Q: How does a binder grip a sheet whose exposed nonpolar side chains lie among charged ones? That is the problem posed by this site on the chaperone NapD from Pasteurellaceae.

The target: MNKENLIDKNIQDWHVVGLIVQGNPQKMAAIQTALLEIEHTEIPTFDEKNGKLVVVMQSHDQHILLNNMESVNNIDGVVNVSLIYHEQDEKKK

The starting minibinder, of 63 residues: SDEFGVLFYRPDRPRSVLVVVDGENIDVYTNLTKEEIEEIFREYEILYVPRPPFYYYVLRRKN

Predicted structure:
């Protein structure tokens, strides 16, 4: 357990997903902009040439998270969304 | 081109995923052993450490 966990003790449990998003390479700037408008969403890295992005989303509410994940499929230029990581923290007390 | 990793890893959790991005492919590796995690941290420099509530590392291959 690292030192950051002392600060994290006040944060409630979270649902976190990692996604591979594939889309039209010519629309990458627009795709990234649309992704970052989604609450609690980050883009750790991407491959612009091949139109692929690693995307991380999280929420305290699983239904919000699933709706946000679904909305990625509706972004203009997005062809495929693959779930590669899912972690769910249990609530503390 | 540089080789980057996105590592989903928490020491007290069983799930781990490494995503390797090298400008040609994205490769996904799951269920990494402790020894594999240690080797990853030797082979890659850390560009980003986890910040709550996001639990992932961004890595770049050394050399």

A: It has to cover nonpolar surface while leaving polar groups with water or a partner. All structures and binding effects here are computed, and none of these binders has been made or assayed. Each variant is built on and compared with the template, the best design so far.

Q: What does F4K do?

A: Binder Phe4, on the first strand, only grazes target Thr45. Predicted binding is stronger, and Lys4 enters the template. Lysine also just grazes Thr45, so contacts don't explain the gain; a charged side chain may suit this peripheral spot.

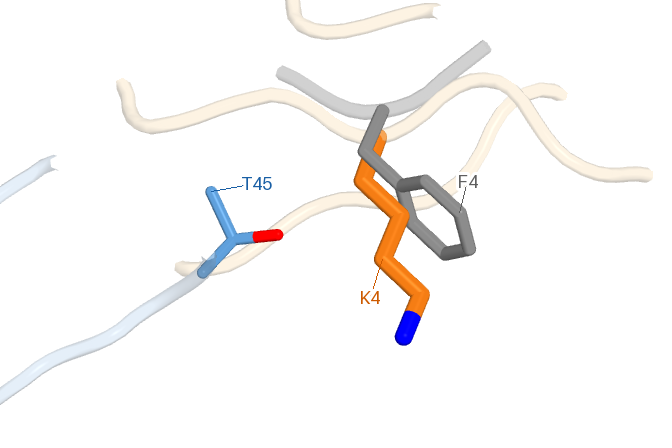
F4K beside target Thr45, with the old side chain gray, the new one orange and target residues blue. Each close-up shows one of several predicted models, with close polar atoms joined by dashes; the text follows the consensus of the predictions, so the two can differ.

Q: And L18F+E24D+V49I?

A: Binder Leu18 and Val49 have no lasting target contact, while Glu24 makes a backbone hydrogen bond to target Asn50. Predicted binding is essentially unchanged, so the template stays. Phe18 and Ile49 remain off the interface, and Asp24 merely brushes the target around Asn50, suggesting that this bond matters little.

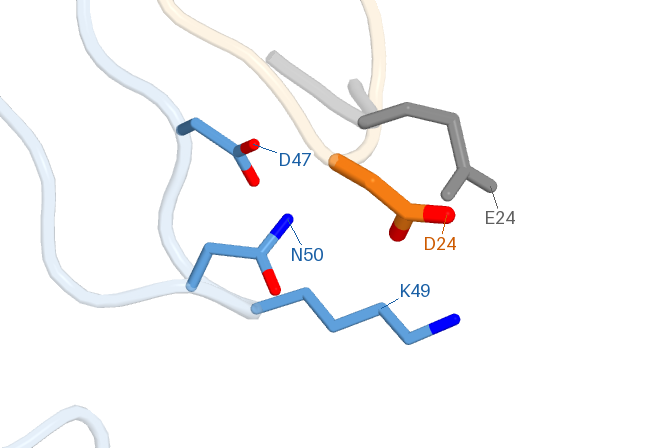
E24D with target Asp47, Lys49 and Asn50.

Q: What about V17F?

A: Binder Val17, on the second strand, rests against target Ile84 and Tyr85. The variant is a far poorer predicted binder. Phe17 keeps only Tyr85 and the binder shifts, probably because the ring is too bulky.

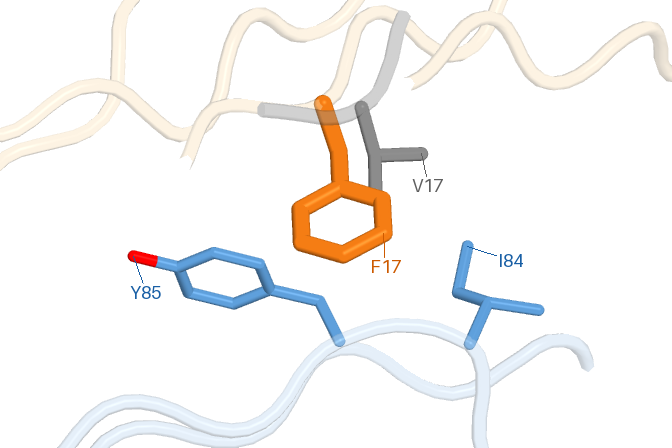
V17F with target Ile84 and Tyr85.

Q: And V17Y?

A: This replaces the same valine against target Ile84 and Tyr85. Predicted binding is much weaker. Tyrosine also loses Ile84, so both results point to a space suited to a compact side chain.

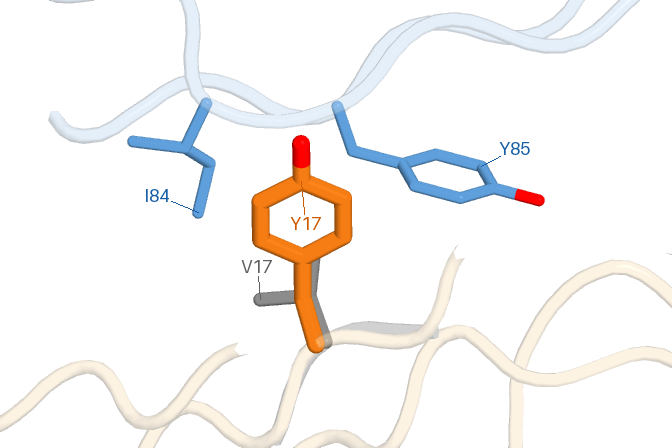
V17Y with target Ile84 and Tyr85.

Q: How does F8Y fare?

A: Binder Phe8, on the first strand, lies over target Gly18, Val56 and Tyr85. The variant comes out far behind in the prediction, with no reliable placement on the target. Glycine presumably leaves a hollow for the ring, where an added hydroxyl could be crowded or stranded without a partner.

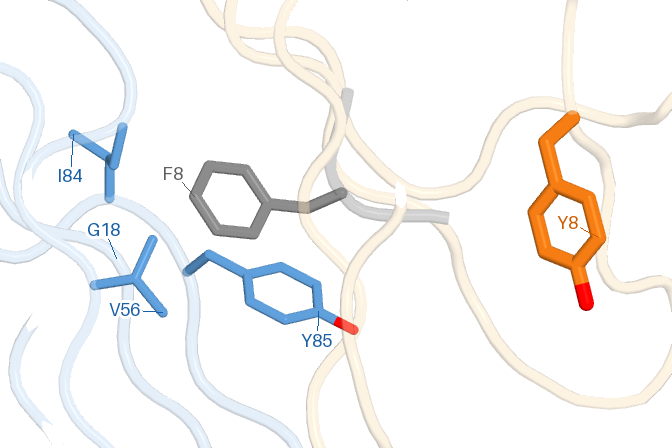
F8Y laid onto the template's pose, with target Gly18, Val56, Ile84 and Tyr85.

Q: What happens with V6H?

A: Binder Val6, on the same strand, touches target Pro44 and Val54. Predicted binding is greatly reduced, and no trustworthy bound arrangement emerges. Histidine is probably too large and polar for this patch.

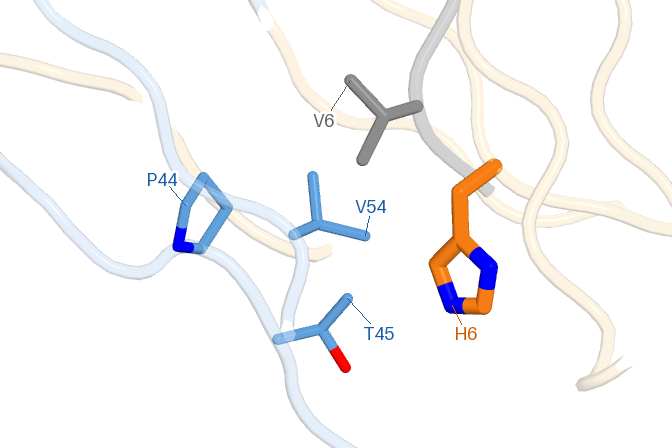
V6H with target Pro44, Thr45 and Val54.

Q: And I26V?

A: Binder Ile26, on the third strand, leans on target Lys52. This is a better predicted binder, and it becomes the template. Val26 keeps that contact, while binder Val19 gains target Ile20 and binder Val21 gains target Asp47, though binder Val58 leaves target Pro44. The smaller side chain may let the neighboring strand settle closer.

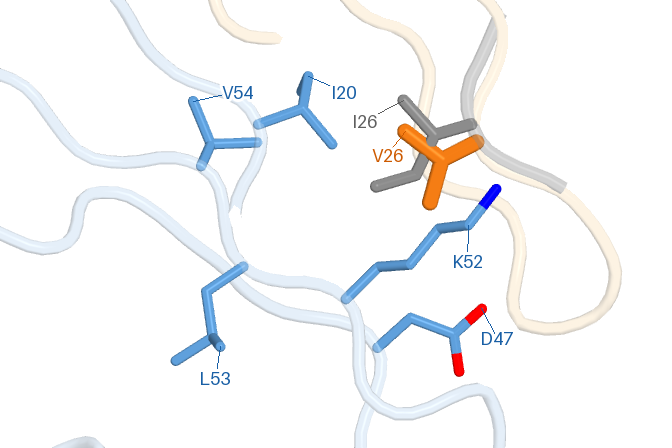
I26V with target Ile20, Asp47, Lys52 and Val54.

Q: What does Y56M do?

A: Binder Tyr56, on the fifth strand, hydrogen-bonds to target Glu42 and covers target Pro44 and Val56. Predicted binding is much weaker. Methionine keeps the nonpolar contacts but cannot donate that hydrogen bond, a likely cause, although packing also changes along the binder's second strand.

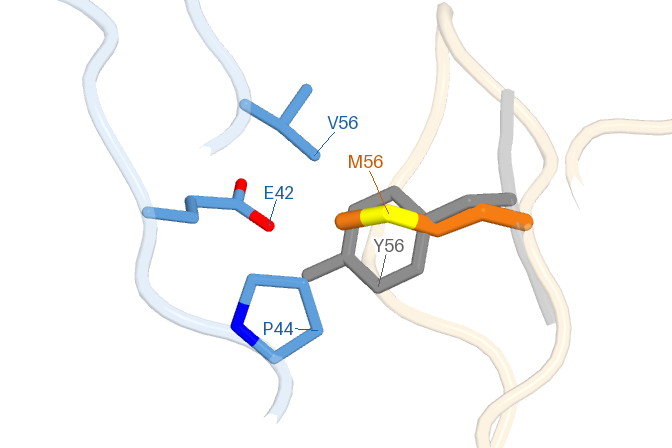
Y56M with target Glu42, Pro44 and Val56.

Q: What about E24D alone?

A: In this template, the binder's loop residue Glu24 has a salt bridge to target Lys49 and a backbone hydrogen bond to target Asn50. The two designs come out about level in the prediction, and Glu24 stays. Aspartate keeps both interactions, so length seems unimportant here.

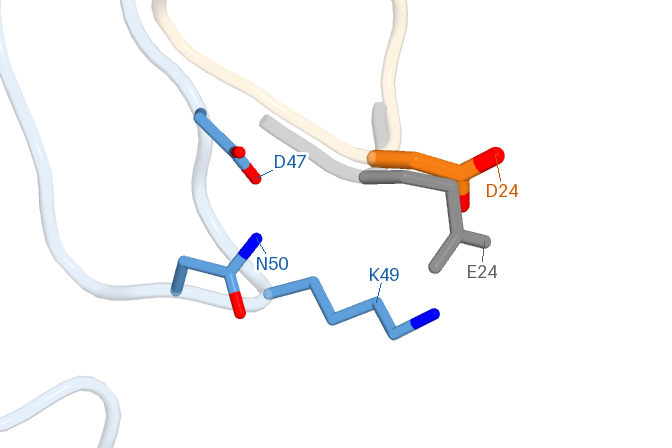
E24D with target Asp47, Lys49 and Asn50.

Q: How about F8W+R13E+F54P?

A: Binder Phe8 covers target Gly18, Val56 and Tyr85. In the binder's loops, Arg13 pairs with target Glu87 and bonds to the backbone of target Gln88, while Phe54 touches target Gln58. Predicted binding is sharply reduced. Trp8 trades target Val56 for Ile84, and Glu13 and Pro54 make no lasting contact. An oversized ring and an acid near Glu87 are both plausible causes, but their effects can't be separated.

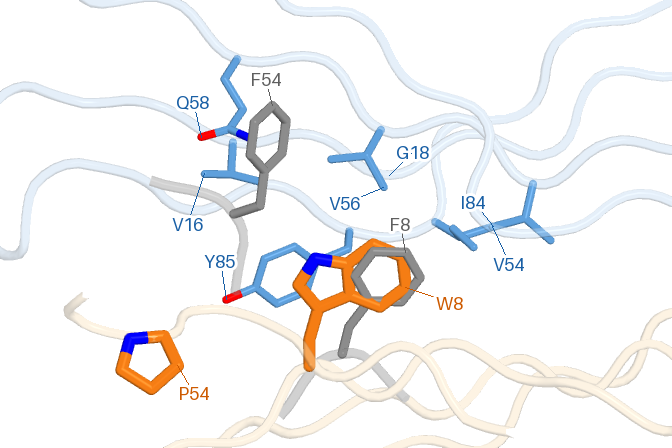
F8W and F54P with target residues including Gly18, Val56, Gln58, Ile84 and Tyr85.

Q: And F8E?

A: This removes the binder's ring from target Gly18, Val56 and Tyr85. The result is a far poorer predicted binder, whose position on the target is uncertain. Burying a carboxylate on that nonpolar surface would probably be costly.

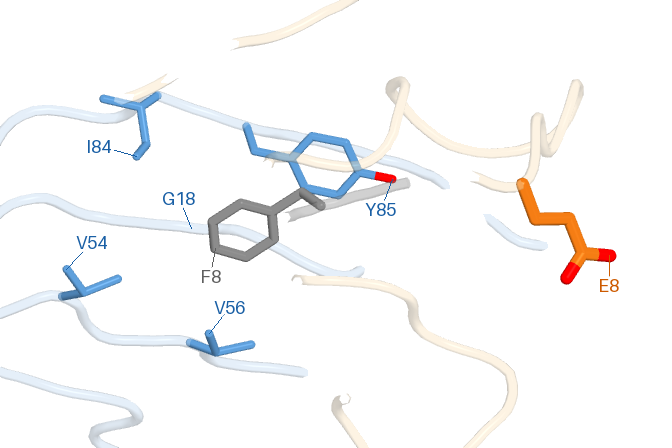
F8E laid onto the template's pose, with target Gly18, Val54, Val56, Ile84 and Tyr85.

Q: What comes of F8I+R13K+P53L?

A: Binder Phe8 sits over the target's Gly18 patch, binder Arg13 holds target Glu87 and Gln88, and the binder's loop residue Pro53 meets target Trp14 and Gln58. The variant falls far behind in the prediction. The binder shifts: Ile8 retains only target Tyr85, Lys13 hardly reaches Glu87, and Leu53 lies against target Asn10 and Trp14. Losing the ring and the salt bridge may both contribute.

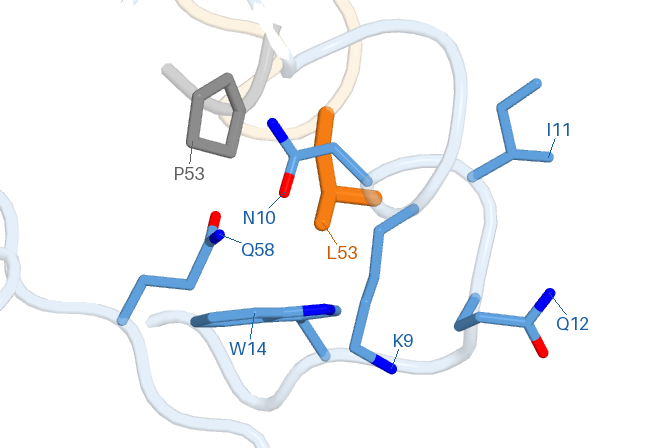
P53L with target residues including Asn10, Trp14 and Gln58.

Q: And V26D?

A: Binder Val26 rests on target Lys52. Predicted binding is weaker. Asp26 forms a salt bridge with that lysine but also sits near target Asp47. Repulsion and the cost of shedding water may outweigh the new pairing.

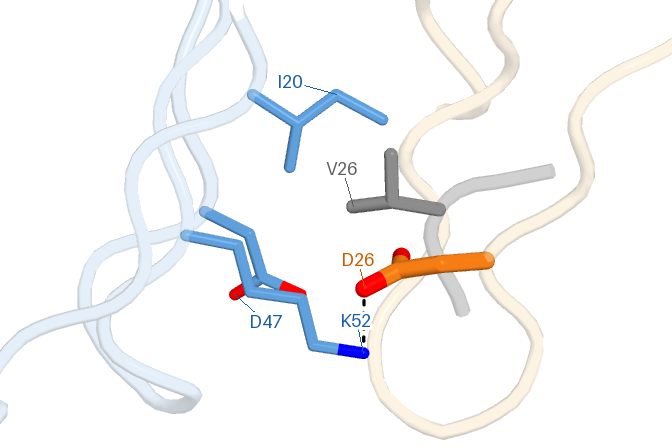
V26D with target Ile20, Asp47 and Lys52.

Q: What does T30Y+P50S+F54P do?

A: Binder Thr30, on the third strand, and Pro50, in a loop, have no lasting target contact; Phe54 touches target Gln58. Predicted binding is improved, and all three edits join the template. Tyr30 reaches target Ile84, while Ser50 and Pro54 stay off the interface. Binder Arg51 and Tyr55 replace Pro53 against target Trp14. The added packing or the rearranged loop could be responsible, but no single edit can take the credit.

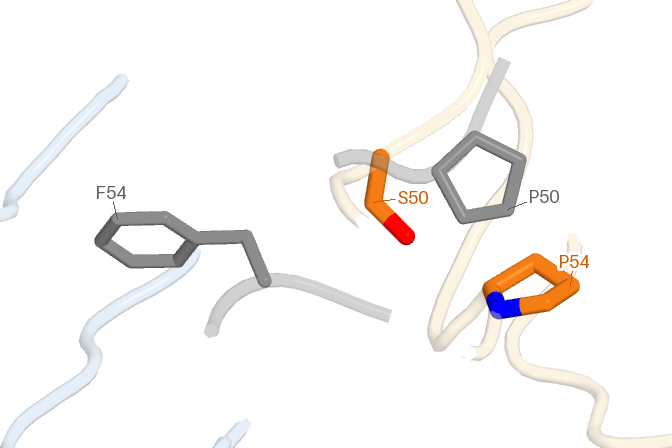
F54P and P50S, with the old binder laid onto the new pose and no target residue near enough to draw.

Q: And R10M+R13H+N25T?

A: In a binder loop, Arg10 and Arg13 form salt bridges with target Asp89 and Glu87 respectively, and both bond to the backbone of target Gln88. Binder Asn25 skims target Asp47 and Asn50. This variant is a poorer predicted binder. Met10 and His13 touch Glu87 without those polar bonds, and Thr25 has no lasting contact. Lost charge pairing is the likeliest reason, though the edits aren't isolated.

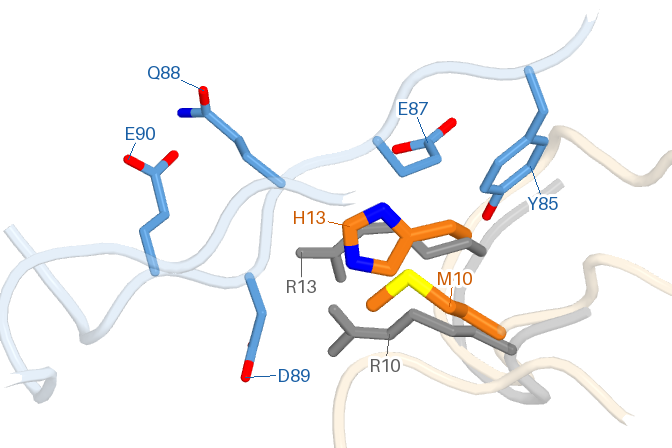
R10M and R13H with target residues including Glu87, Gln88 and Asp89.

Q: What about R15Y?

A: The binder's loop residue Arg15 hydrogen-bonds to the backbone of target His86. Predicted binding is far weaker, with no dependable model of the complex. Tyrosine probably cannot reproduce that bond, and it removes a positive charge near an acidic stretch.

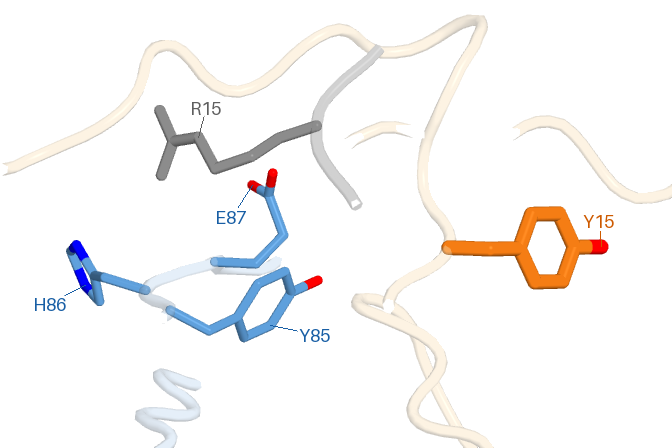
R15Y laid onto the template's pose, with target Tyr85, His86 and Glu87.

Q: Which design is best overall?

A: The one carrying F4K+I26V+T30Y+P50S+F54P. Its predicted binding is much stronger than the starting design's, and its interface is modelled with confidence.

Its sequence: SDEKGVLFYRPDRPRSVLVVVDGENVDVYYNLTKEEIEEIFREYEILYVSRPPPYYYVLRRKN

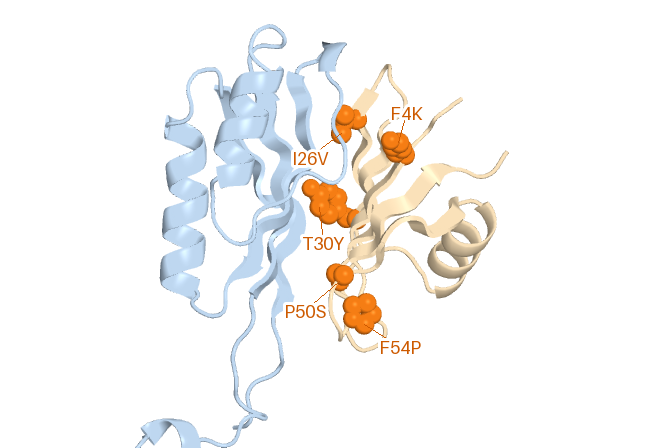
The final complex, with the target pale blue, the binder pale orange and side chains that differ from the start as orange spheres.

Q: So what does this target want from a binder?

A: The predictions favor a closely fitted nonpolar center: binder Phe8 over target Gly18, Val56 and Tyr85, flanked by compact valines at binder positions 6, 17 and 26. Around it, they favor hydrogen-bond donors: binder Tyr56 for target Glu42, Arg15 for the backbone of target His86, and probably Arg10 and Arg13 for target Asp89 and Glu87. Binder Lys4 is preferred to phenylalanine, and Tyr30 against target Ile84 is favored together with the loop edits that accompany binder Tyr55 reaching target Trp14. Either acid serves at binder position 24.

They disfavor aromatic rings at binder position 17, histidine at 6, a hydroxyl or acid at 8, and giving up the polar bonds at the rim. They also disfavor an acid at 26, where a salt bridge comes with a like-charged neighbor.